Nanobody swaps against RteC from Dyadobacter

Target, RteC protein (possibly one domain of it): MKSSSFFIEKANEYIAEIDRLTASYIPASSVREKPGHQELSDEISDLKLKIKLLFFEFEHGHLFVEKVTRASPGNGNINQVNDHLLVIFRRYLNLFIEHLQLYRE

Starting nanobody, numbered sequentially along the chain: QVQLQESGGGLVQAGGSLRLSCAASGRTFSIEEMAWFRQTPGKEREFVAAIIWSGRLSLYADSVKGRLTISRGNAKNTVSLQMNVLKPDDTAVYYCAAEGAGSPYGYNYWGQGTQVTVSS

Co-folded model of the target and the binder:
Amino acid sequence: MKSSSFFIEKANEYIAEIDRLTASYIPASSVREKPGHQELSDEISDLKLKIKLLFFEFEHGHLFVEKVTRASPGNGNINQVNDHLLVIFRRYLNLFIEHLQLYRE
Amino acid sequence: QVQLQESGGGLVQAGGSLRLSCAASGRTFSIEEMAWFRQTPGKEREFVAAIIWSGRLSLYADSVKGRLTISRGNAKNTVSLQMNVLKPDDTAVYYCAAEGAGSPYGYNYWGQGTQVTVSS
């Protein structure tokens, strides 16, 4: 069974990856795609699955996945969806950390 | 818009193997990833494995790493779960799930499940 420290450390690693992707990702304000757009989308898709797995491995973690689903309607183009994913997942990773820190006592 | 049907469940002795299959039909072009979950009576559904629809990435729960393998099946629009070195604790109903367009943040399509029973 994995410890709360494990989950907090992984969540922080994923937050850092989100921040790296956000700094590298220039959301299109126009309809034209920039070079390398497909690779960034793949990185975001892969990170999404890793974050979902982190939540699923935590007892009752399906609740965090449900909260992300409810808070993140899937409208808009792929760039808007990718921006939405980064913001929403970052928020829920921080809530996850806060939850784990509360129960360390 | 997407229908999922599991197959391949059954009774097997500990140490044995089974191969589960999940066939997707309907608007399958919208599928982005598929996963297997399992559930025992009185417990919450447990994540087992997931695969990005392209096959690029597969991820596993720690409890099944090295024993279970998710892959795209040989038939179009299928995924498989190869289950090796089965233990009584693997006894559960196994569900196939998919994430598709319109709900890109969660699994919105589910199969009816297939029973796997591992006898000691």
């Amino acid at each position: 069974m994995k410890s709360s420290s494990f989950f907090i450390e992984k969540a922080n690693e994923y937050i850092a990856e989100i921040d790296r992707l956000t700094a590298s990702y220039i959301p299109a304000s126009s309809v034209r795609e920039k070079p390398g757009h497909q690779e960034l989308s793949d990185e975001i898709s892969d990170l999404k699955l890793k974050i979902k797995l982190l939540f699923f491995e935590f007892e009752h973690g399906h609740l965090f996945v449900e909260k992300v689903t409810r808070a993140s309607p899937g409208n808009g183009n792929i760039n808007q969806v990718n921006d939405h994913l980064l913001v929403i997942f970052r928020r829920y990773l921080n809530l996850f950390i806060e939850h784990l820190q509360l129960y360390r006592e | 818009q997407v229908q999922l049907q599991e197959s391949g469940g059954g009774l097997v002795q500990a140490g044995g193997s089974l191969r589960l299959s999940c066939a997707a039909s309907g608007r399958t072009f919208s599928i982005e990833e598929m996963a297997w979950f399992r559930q025992t009576p009185g417990k919450e559904r447990e994540f087992v494995a997931a695969i990005i629809w392209s096959g690029r990435l597969s991820l596993y729960a720690d409890s099944v790493k090295g024993r279970l393998t998710i892959s795209r099946g040989n038939a179009k629009n299928t995924v498989s779960l190869q289950m090796n070195v089965l233990k009584p604790d693997d006894t559960a109903v196994y569900y196939c799930a998919a994430e598709g367009a319109g709900s890109p943040y969660g699994y919105n399509y589910w199969g009816q499940g297939t029973q796997v029973t591992v006898s000691s």

Nothing here was tested at the bench: the structures and the effects on binding are all computed.

Classify the effect of I52Y plus Y107F on the interface affinity of the starting design: enhancing, neutral, or detrimental?

Result: Detrimental, by prediction, so the starting design remains the best design so far. I52, in CDR2, packs against the target's L49, while Y107, in CDR3, lies against the target's K52 and F56. The model places neither new side chain reliably, so their contacts are unknown. Tyrosine is bulkier and more polar than isoleucine, which may suit L49 poorly. Y107F removes only a hydroxyl, but the two swaps were not separated.

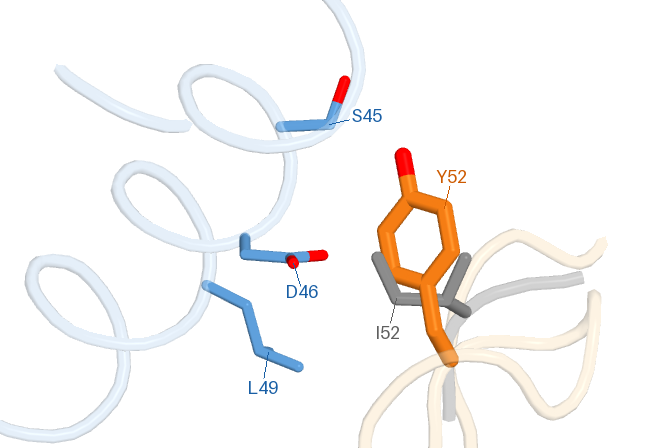
Close-up of I52Y near target residues S45, D46 and L49, with the old side chain gray, the new one orange and the target's residues blue. Only one of the repeated predictions is pictured each time, with dashes for its possible hydrogen bonds; the text goes by what most predictions agree on, which may be fewer bonds.

I hope you don't mind my asking, but do L57P and Y105H, made together in the best design so far, reduce how well the binder holds onto the target?

Result: Yes, the hold is predicted to weaken, and the best design so far is unchanged. L57 sits in CDR2 against the target's D46; Y105 sits in CDR3 against T69 and S72. Neither replacement has a dependable modelled position. One plausible reason is that proline is smaller than leucine and stiffens the backbone, which could disturb CDR2. How much Y105H contributes cannot be told.

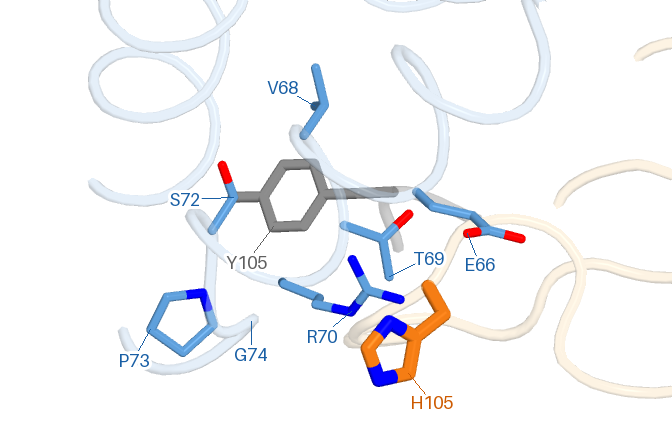
Close-up of Y105H, the mutant laid onto the earlier design's pose, with target residues E66, V68, T69, R70, S72, P73 and G74.

I'm tempted to drop L57H with Y107E from the panel. Would that mean missing a better binder?

Result: No, drop it; binding is predicted to decline, and the best design so far stands. L57 again gives up its place against the target's D46, and Y107 its place against K52 and F56. The new side chains are not confidently placed. A glutamate at 107 might look attractive beside the positive K52, but it has no ring to offer F56, and that may be part of the cost. L57H could equally be responsible.

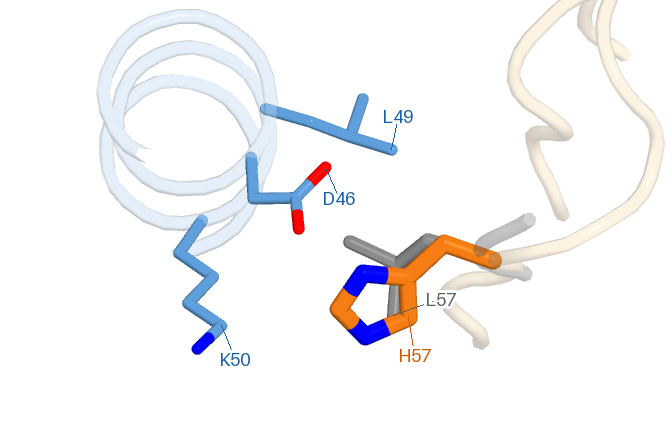
Close-up of L57H, the mutant laid onto the earlier design's pose, with target residues D46, L49 and K50.

i'm worried E99D and Y105W, put together into the best design so far, might wreck binding. should i be?

Result: No, the pair is predicted to enhance it, and this mutant becomes the best design so far. Both residues are in CDR3. D99 keeps the salt bridges that E99 made with the target's K48 and K52. Residue 105 changes more: Y105 packed on T69 and S72, whereas W105 reaches I51, K52, F55, V65, F89 and Y92. Tryptophan's large aromatic surface probably suits this mostly hydrophobic patch. E33 also packs on K52, P104 packs on G76, and the backbone of G106 hydrogen-bonds to K52. The swaps came together, so neither gets sole credit.

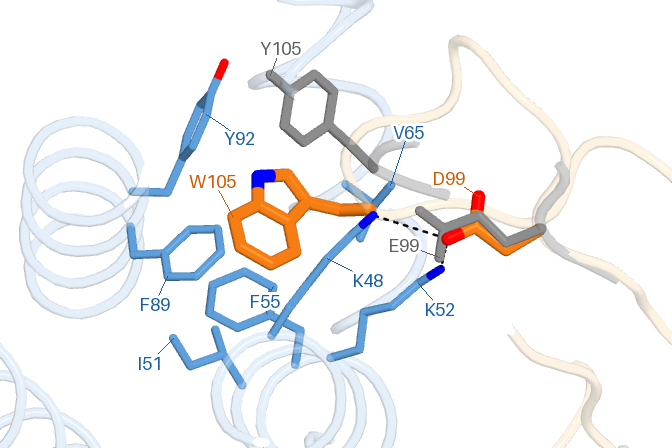
Close-up of Y105W and E99D, the old binder laid onto the new pose, with target residues K48, I51, K52, F55, V65, F89 and Y92.

Does L59F combined with G106I render the binder less effective at binding the target?

Result: Yes, much less effective, by prediction; the best design so far keeps its place. L59, in CDR2, packs on the target's L49, K50 and L53. G106, in CDR3, offers a backbone hydrogen bond to K52. The model cannot settle where F59 or I106 goes. Both replacements are larger than what they replace, so crowding is a reasonable guess, though the contacts cannot confirm it or say which swap does the damage.

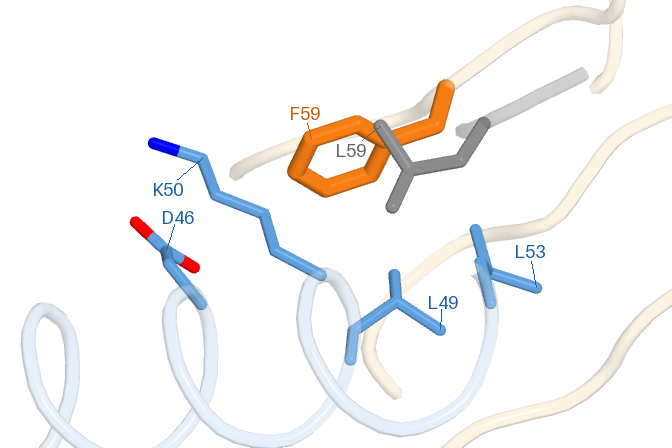
Close-up of L59F, with target residues D46, L49, K50 and L53.

Classify the effect of P104F plus W105P on the interface affinity of the best design so far: enhancing, neutral, or detrimental?

Result: Enhancing, by prediction, and this mutant is now the best design so far. P104 had packed on the target's G76 and I78. F104 packs instead on K48, I51, K52, F89 and Y92, and shares a backbone-to-backbone hydrogen bond with G76. P105 keeps F55, V65 and Y92 from tryptophan's old set and adds V68. The backbone of S103 also gains a hydrogen bond to K48. In effect the aromatic ring moves one position along CDR3, and the two residues seem to divide the hydrophobic patch between them. The pair has to be judged as a pair.

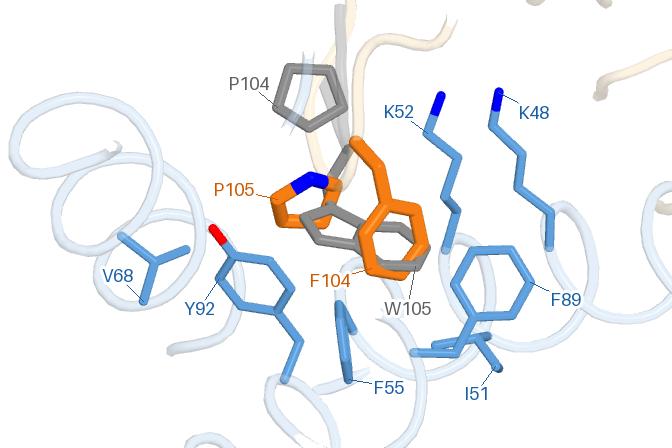
Close-up of W105P and P104F, with target residues K48, I51, K52, F55, V68, F89 and Y92.

I hope you don't mind my asking, but do R56L and F104S reduce how well the best design so far holds onto the target?

Result: Yes, the hold is predicted to be reduced, and the best design so far does not change. R56, in CDR2, makes salt bridges with the target's D42 and D46; L56 has no charge and finds no lasting contact. F104 packed on five target residues, while S104 only grazes K52, T69, F89 and Y92. E33 gains a salt bridge with K48, but D62 loses its own with K2. Losing both a positive charge beside two acids and a large aromatic surface probably outweighs the gain, with the shares unknown.

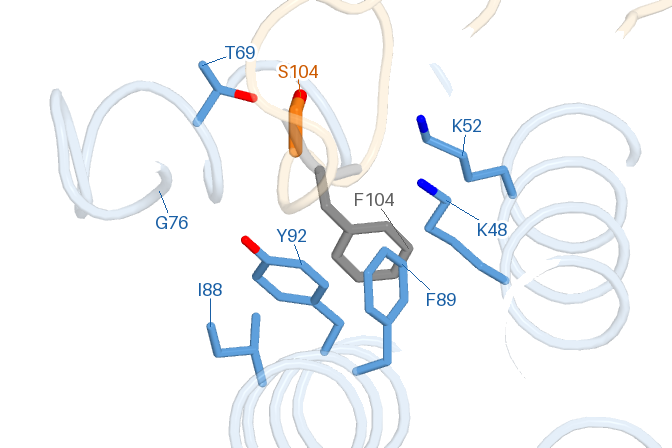
Close-up of F104S, with target residues K48, K52, T69, G76, I88, F89 and Y92.

I'm tempted to drop the triple swap A101I, G102L and F104P from the panel. Would that mean missing a better binder?

Result: Yes, keep it; it is predicted to bind better, and it becomes the best design so far. All three positions are in CDR3. A101 and G102 had only glancing contacts. I101 now packs on the target's L40, and L102 on I78, V81 and L85. P104 gives up the phenylalanine's contacts and packs on T69. In CDR1, E32 trades its salt bridge with K48 for packing on L40 and a hydrogen bond to S45, while E33 gains a salt bridge with K48. D99 loses its own bridge to K48. The new hydrophobic contacts likely repay these losses, but no single swap is isolated.

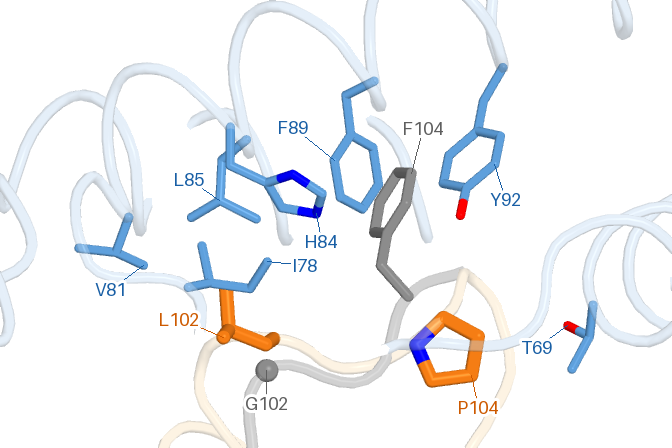
Close-up of F104P and G102L, with target residues T69, I78, V81, H84, L85, F89 and Y92.

i'm worried L57Y, I101V and P105Y, added together to the best design so far, might wreck binding. should i be?

Result: Yes, binding is predicted to worsen by a large margin, and the best design so far stays. L57 packs on the target's D46 and K50, I101 on L40, and P105 on F55, V68 and Y92. None of the three replacements is placed with confidence. Tyrosine is the starting residue at 105, but its neighbors in CDR3 have since changed, so it may no longer fit. The other two swaps could matter as much.

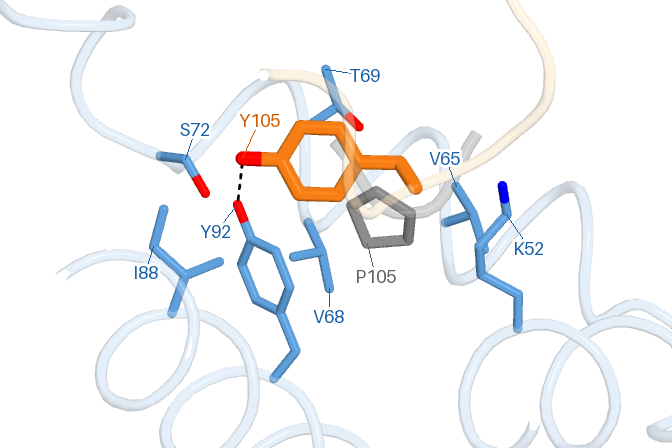
Close-up of P105Y, with target residues K52, V65, V68, T69, S72, I88 and Y92.

Does P105V with G106S render the binder less effective at binding the target?

Result: Yes, far less effective, by prediction; the best design so far is kept. Yet the modelled contacts change modestly. V105 still packs on the target's F55 and Y92, adds K52 and loses V68. S106 keeps the backbone hydrogen bond to K52. Elsewhere, E33 loses L49, A50 loses L53 and R56 loses its hydrogen bond to S45, while D99 regains a salt bridge with K48. These shifts do not explain so large a drop. Valine lacks proline's rigid ring, so a looser CDR3 is possible, but that is a guess.

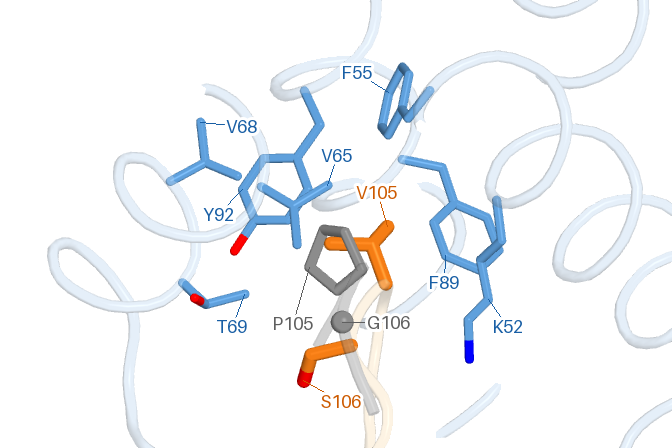
Close-up of P105V and G106S, with target residues K52, F55, V65, V68, T69, F89 and Y92.

Classify the effect of E33N, A50M and W53R together on the interface affinity of the best design so far: enhancing, neutral, or detrimental?

Result: Detrimental, and strongly so, by prediction; the best design so far remains. E33, in CDR1, forms salt bridges with the target's K48 and K52 and packs on L49 and K52. A50, in CDR2, packs on L49 and L53. W53, also in CDR2, has no steady contact to lose. The new side chains have no trustworthy positions. Asparagine is neutral, so E33N removes a negative charge that faces two lysines, a likely part of the cost. The bulkier M50 may add to it.

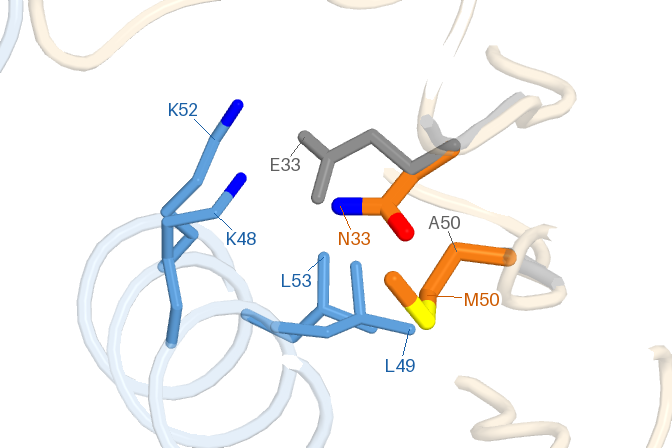
Close-up of E33N and A50M, the mutant laid onto the earlier design's pose, with target residues K48, L49, K52 and L53.

I hope you don't mind my asking, but do E32D, E33S and P105G reduce how well the best design so far holds onto the target?

Result: Yes, the hold is predicted to be reduced, and the best design so far is retained. D32 keeps the hydrogen bond to the target's S45 and gains a salt bridge with K48, but loses L40. S33 loses both salt bridges and merely grazes L49. G105 has no side chain to pack on F55, V68 or Y92, leaving a backbone hydrogen bond to K52. D99 regains its bridge to K48, which only partly offsets the charge lost at 33. The decline probably reflects thinner contact at 33 and 105, in unknown proportion.

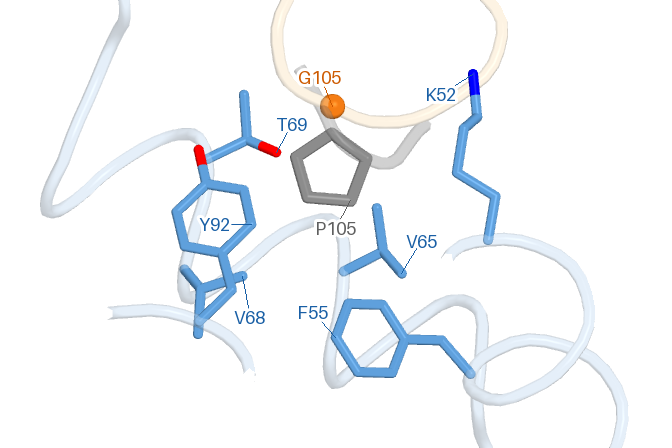
Close-up of P105G, with target residues K52, F55, V65, V68, T69 and Y92.

I'm tempted to drop E33N with W53R from the panel. Would that mean missing a better binder?

Result: No, drop it; binding is predicted to decline, and the best design so far holds. N33 still packs on the target's L49 but loses K52 and the salt bridges with K48 and K52. Residue 53 has no steady contact as either tryptophan or arginine, so the lost charge at 33 is the likelier cause, though W53R is not ruled out. New backbone hydrogen bonds from I101 to K48 and P105 to K52 do not rescue the mutant. R56 loses its hydrogen bond to S45, and S103 its hydrogen bond to K52.

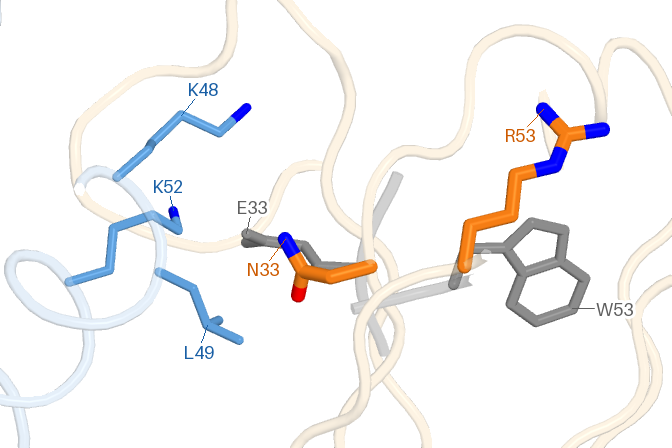
Close-up of E33N and W53R, with target residues K48, L49 and K52.

i'm worried P105G and G106R might wreck binding in the best design so far. should i be?

Result: Yes, binding is predicted to worsen greatly, and the best design so far is unchanged. R106 does gain a salt bridge with the target's E66, as its positive charge would suggest, but the backbone hydrogen bond from 106 to K52 disappears. G105 only skims K52, F56, V65 and F89. E33 loses its bridge to K48, and F37 and R45, both in the framework, lose their contacts with H62. One new ion pair apparently cannot pay for losses this widespread.

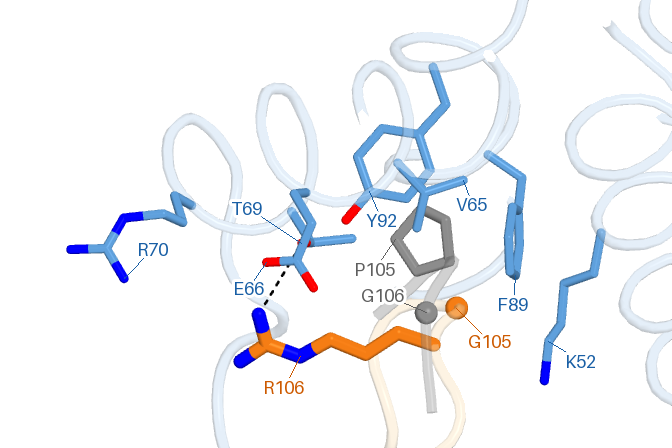
Close-up of P105G and G106R, with target residues K52, V65, E66, T69, R70, F89 and Y92.

Does R56N with P104Y render the binder less effective at binding the target?

Result: Yes, far less effective, by prediction; the best design so far stays in front. R56 packs on and forms salt bridges with the target's D42 and D46, and hydrogen-bonds to S45. P104 packs on T69. Neither N56 nor Y104 is placed reliably. Asparagine is polar but uncharged, so it cannot replace the salt bridges, which probably hurts. The much larger Y104 may also fit badly, and the two effects are not separated.

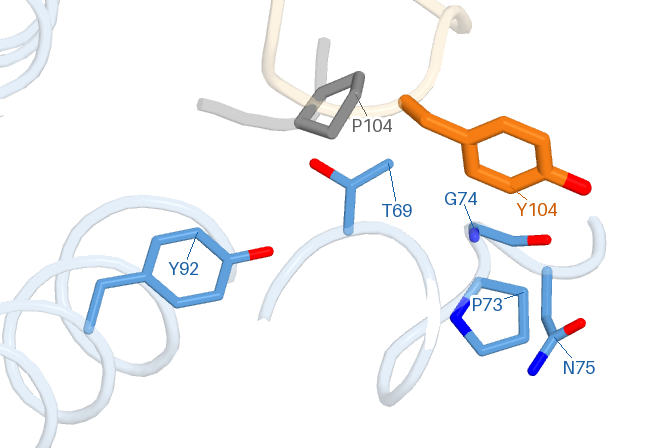
Close-up of P104Y, the mutant laid onto the earlier design's pose, with target residues T69, P73, G74, N75 and Y92.

Classify the effect of I52Y plus L57K on the interface affinity of the best design so far: enhancing, neutral, or detrimental?

Result: Detrimental, by a wide predicted margin; the best design so far is not replaced. I52 packs on the target's L49, and L57 on D46 and K50. The model is unsure where Y52 and K57 sit. Lysine at 57 might attract D46, but it would also bring a positive charge near K50, so its benefit is doubtful. Y52 again puts a bulky, more polar ring where isoleucine met leucine. Either swap could be to blame.

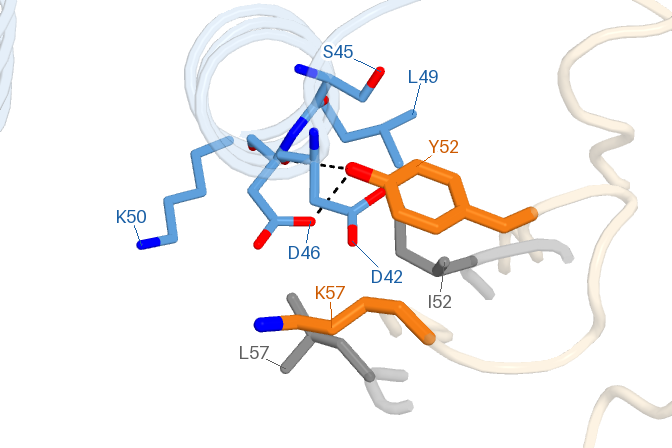
Close-up of I52Y and L57K, with target residues D42, S45, D46, L49 and K50.

I hope you don't mind my asking, but do R56A and S103T reduce how well the best design so far holds onto the target?

Result: Yes, the hold is predicted to be much weaker, and the best design so far stands. A56 has neither the charge nor the length to replace R56's contacts with the target's D42, D46 and S45. S103, in CDR3, hydrogen-bonds to K52; threonine keeps the hydroxyl but adds a methyl group. Neither new side chain is confidently placed. Losing the arginine is the more drastic change chemically, so it is the likelier cause, but S103T was not tried alone.

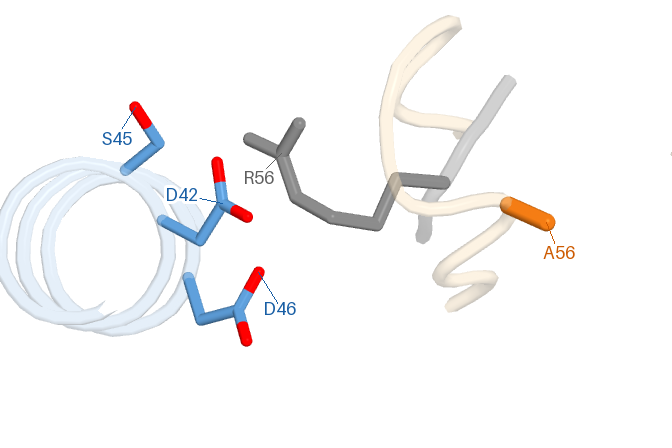
Close-up of R56A, with target residues D42, S45 and D46.

The overall best is the mutant that brought in A101I, G102L and F104P. Compared with the starting design it carries E99D, A101I, G102L and Y105P, with residue 104 back to proline. It is predicted to bind far better than the start, though confidence in its modelled interface is only moderate.

Final nanobody: QVQLQESGGGLVQAGGSLRLSCAASGRTFSIEEMAWFRQTPGKEREFVAAIIWSGRLSLYADSVKGRLTISRGNAKNTVSLQMNVLKPDDTAVYYCAADGILSPPGYNYWGQGTQVTVSS

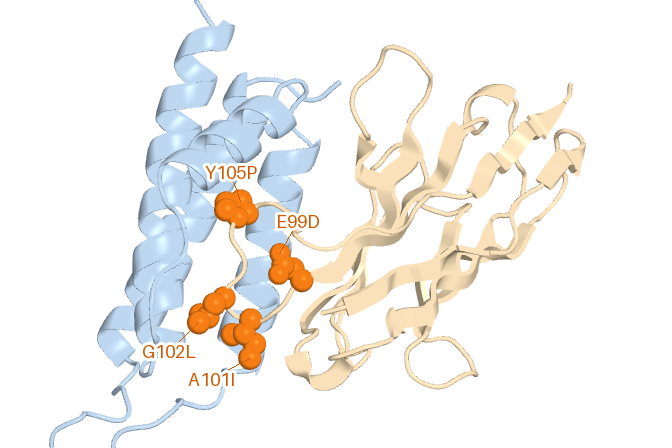
The whole final complex, target pale blue and binder pale orange, with the side chains that differ from the start shown as orange spheres.

What does this target want from a binder? Its surface offers hydrophobic patches bordered by charges, and the predictions favor matching both. In CDR2, they favor arginine at 56, facing the target's D42 and D46: leucine, asparagine and alanine all came with losses. They favor leucine at 57, where proline, histidine, tyrosine and lysine all fared worse, and isoleucine at 52 and leucine at 59 against L49 and its neighbors. In CDR1, they favor glutamate at 33 for K48 and K52; asparagine and serine both accompanied declines. Every one of these swaps had a partner, so the evidence is consistent rather than conclusive.

CDR3 depends more on context. Hydrophobic side chains at 101 and 102 are favored, to reach L40 and the I78, V81 and L85 patch. At 105, tryptophan helped in one setting and proline in the next, and in the final setting tyrosine, valine and glycine all came with losses. Positions 104 and 105 are therefore best chosen together. Glycine at 106 is favored, since isoleucine, serine and arginine each appeared in a much weaker mutant, and so is tyrosine at 107, against K52 and F56.

The predictions advise against removing charges that face opposite charges, putting bulkier or more polar groups into the CDR2 contacts with L49, and trading broad packing for a single new salt bridge.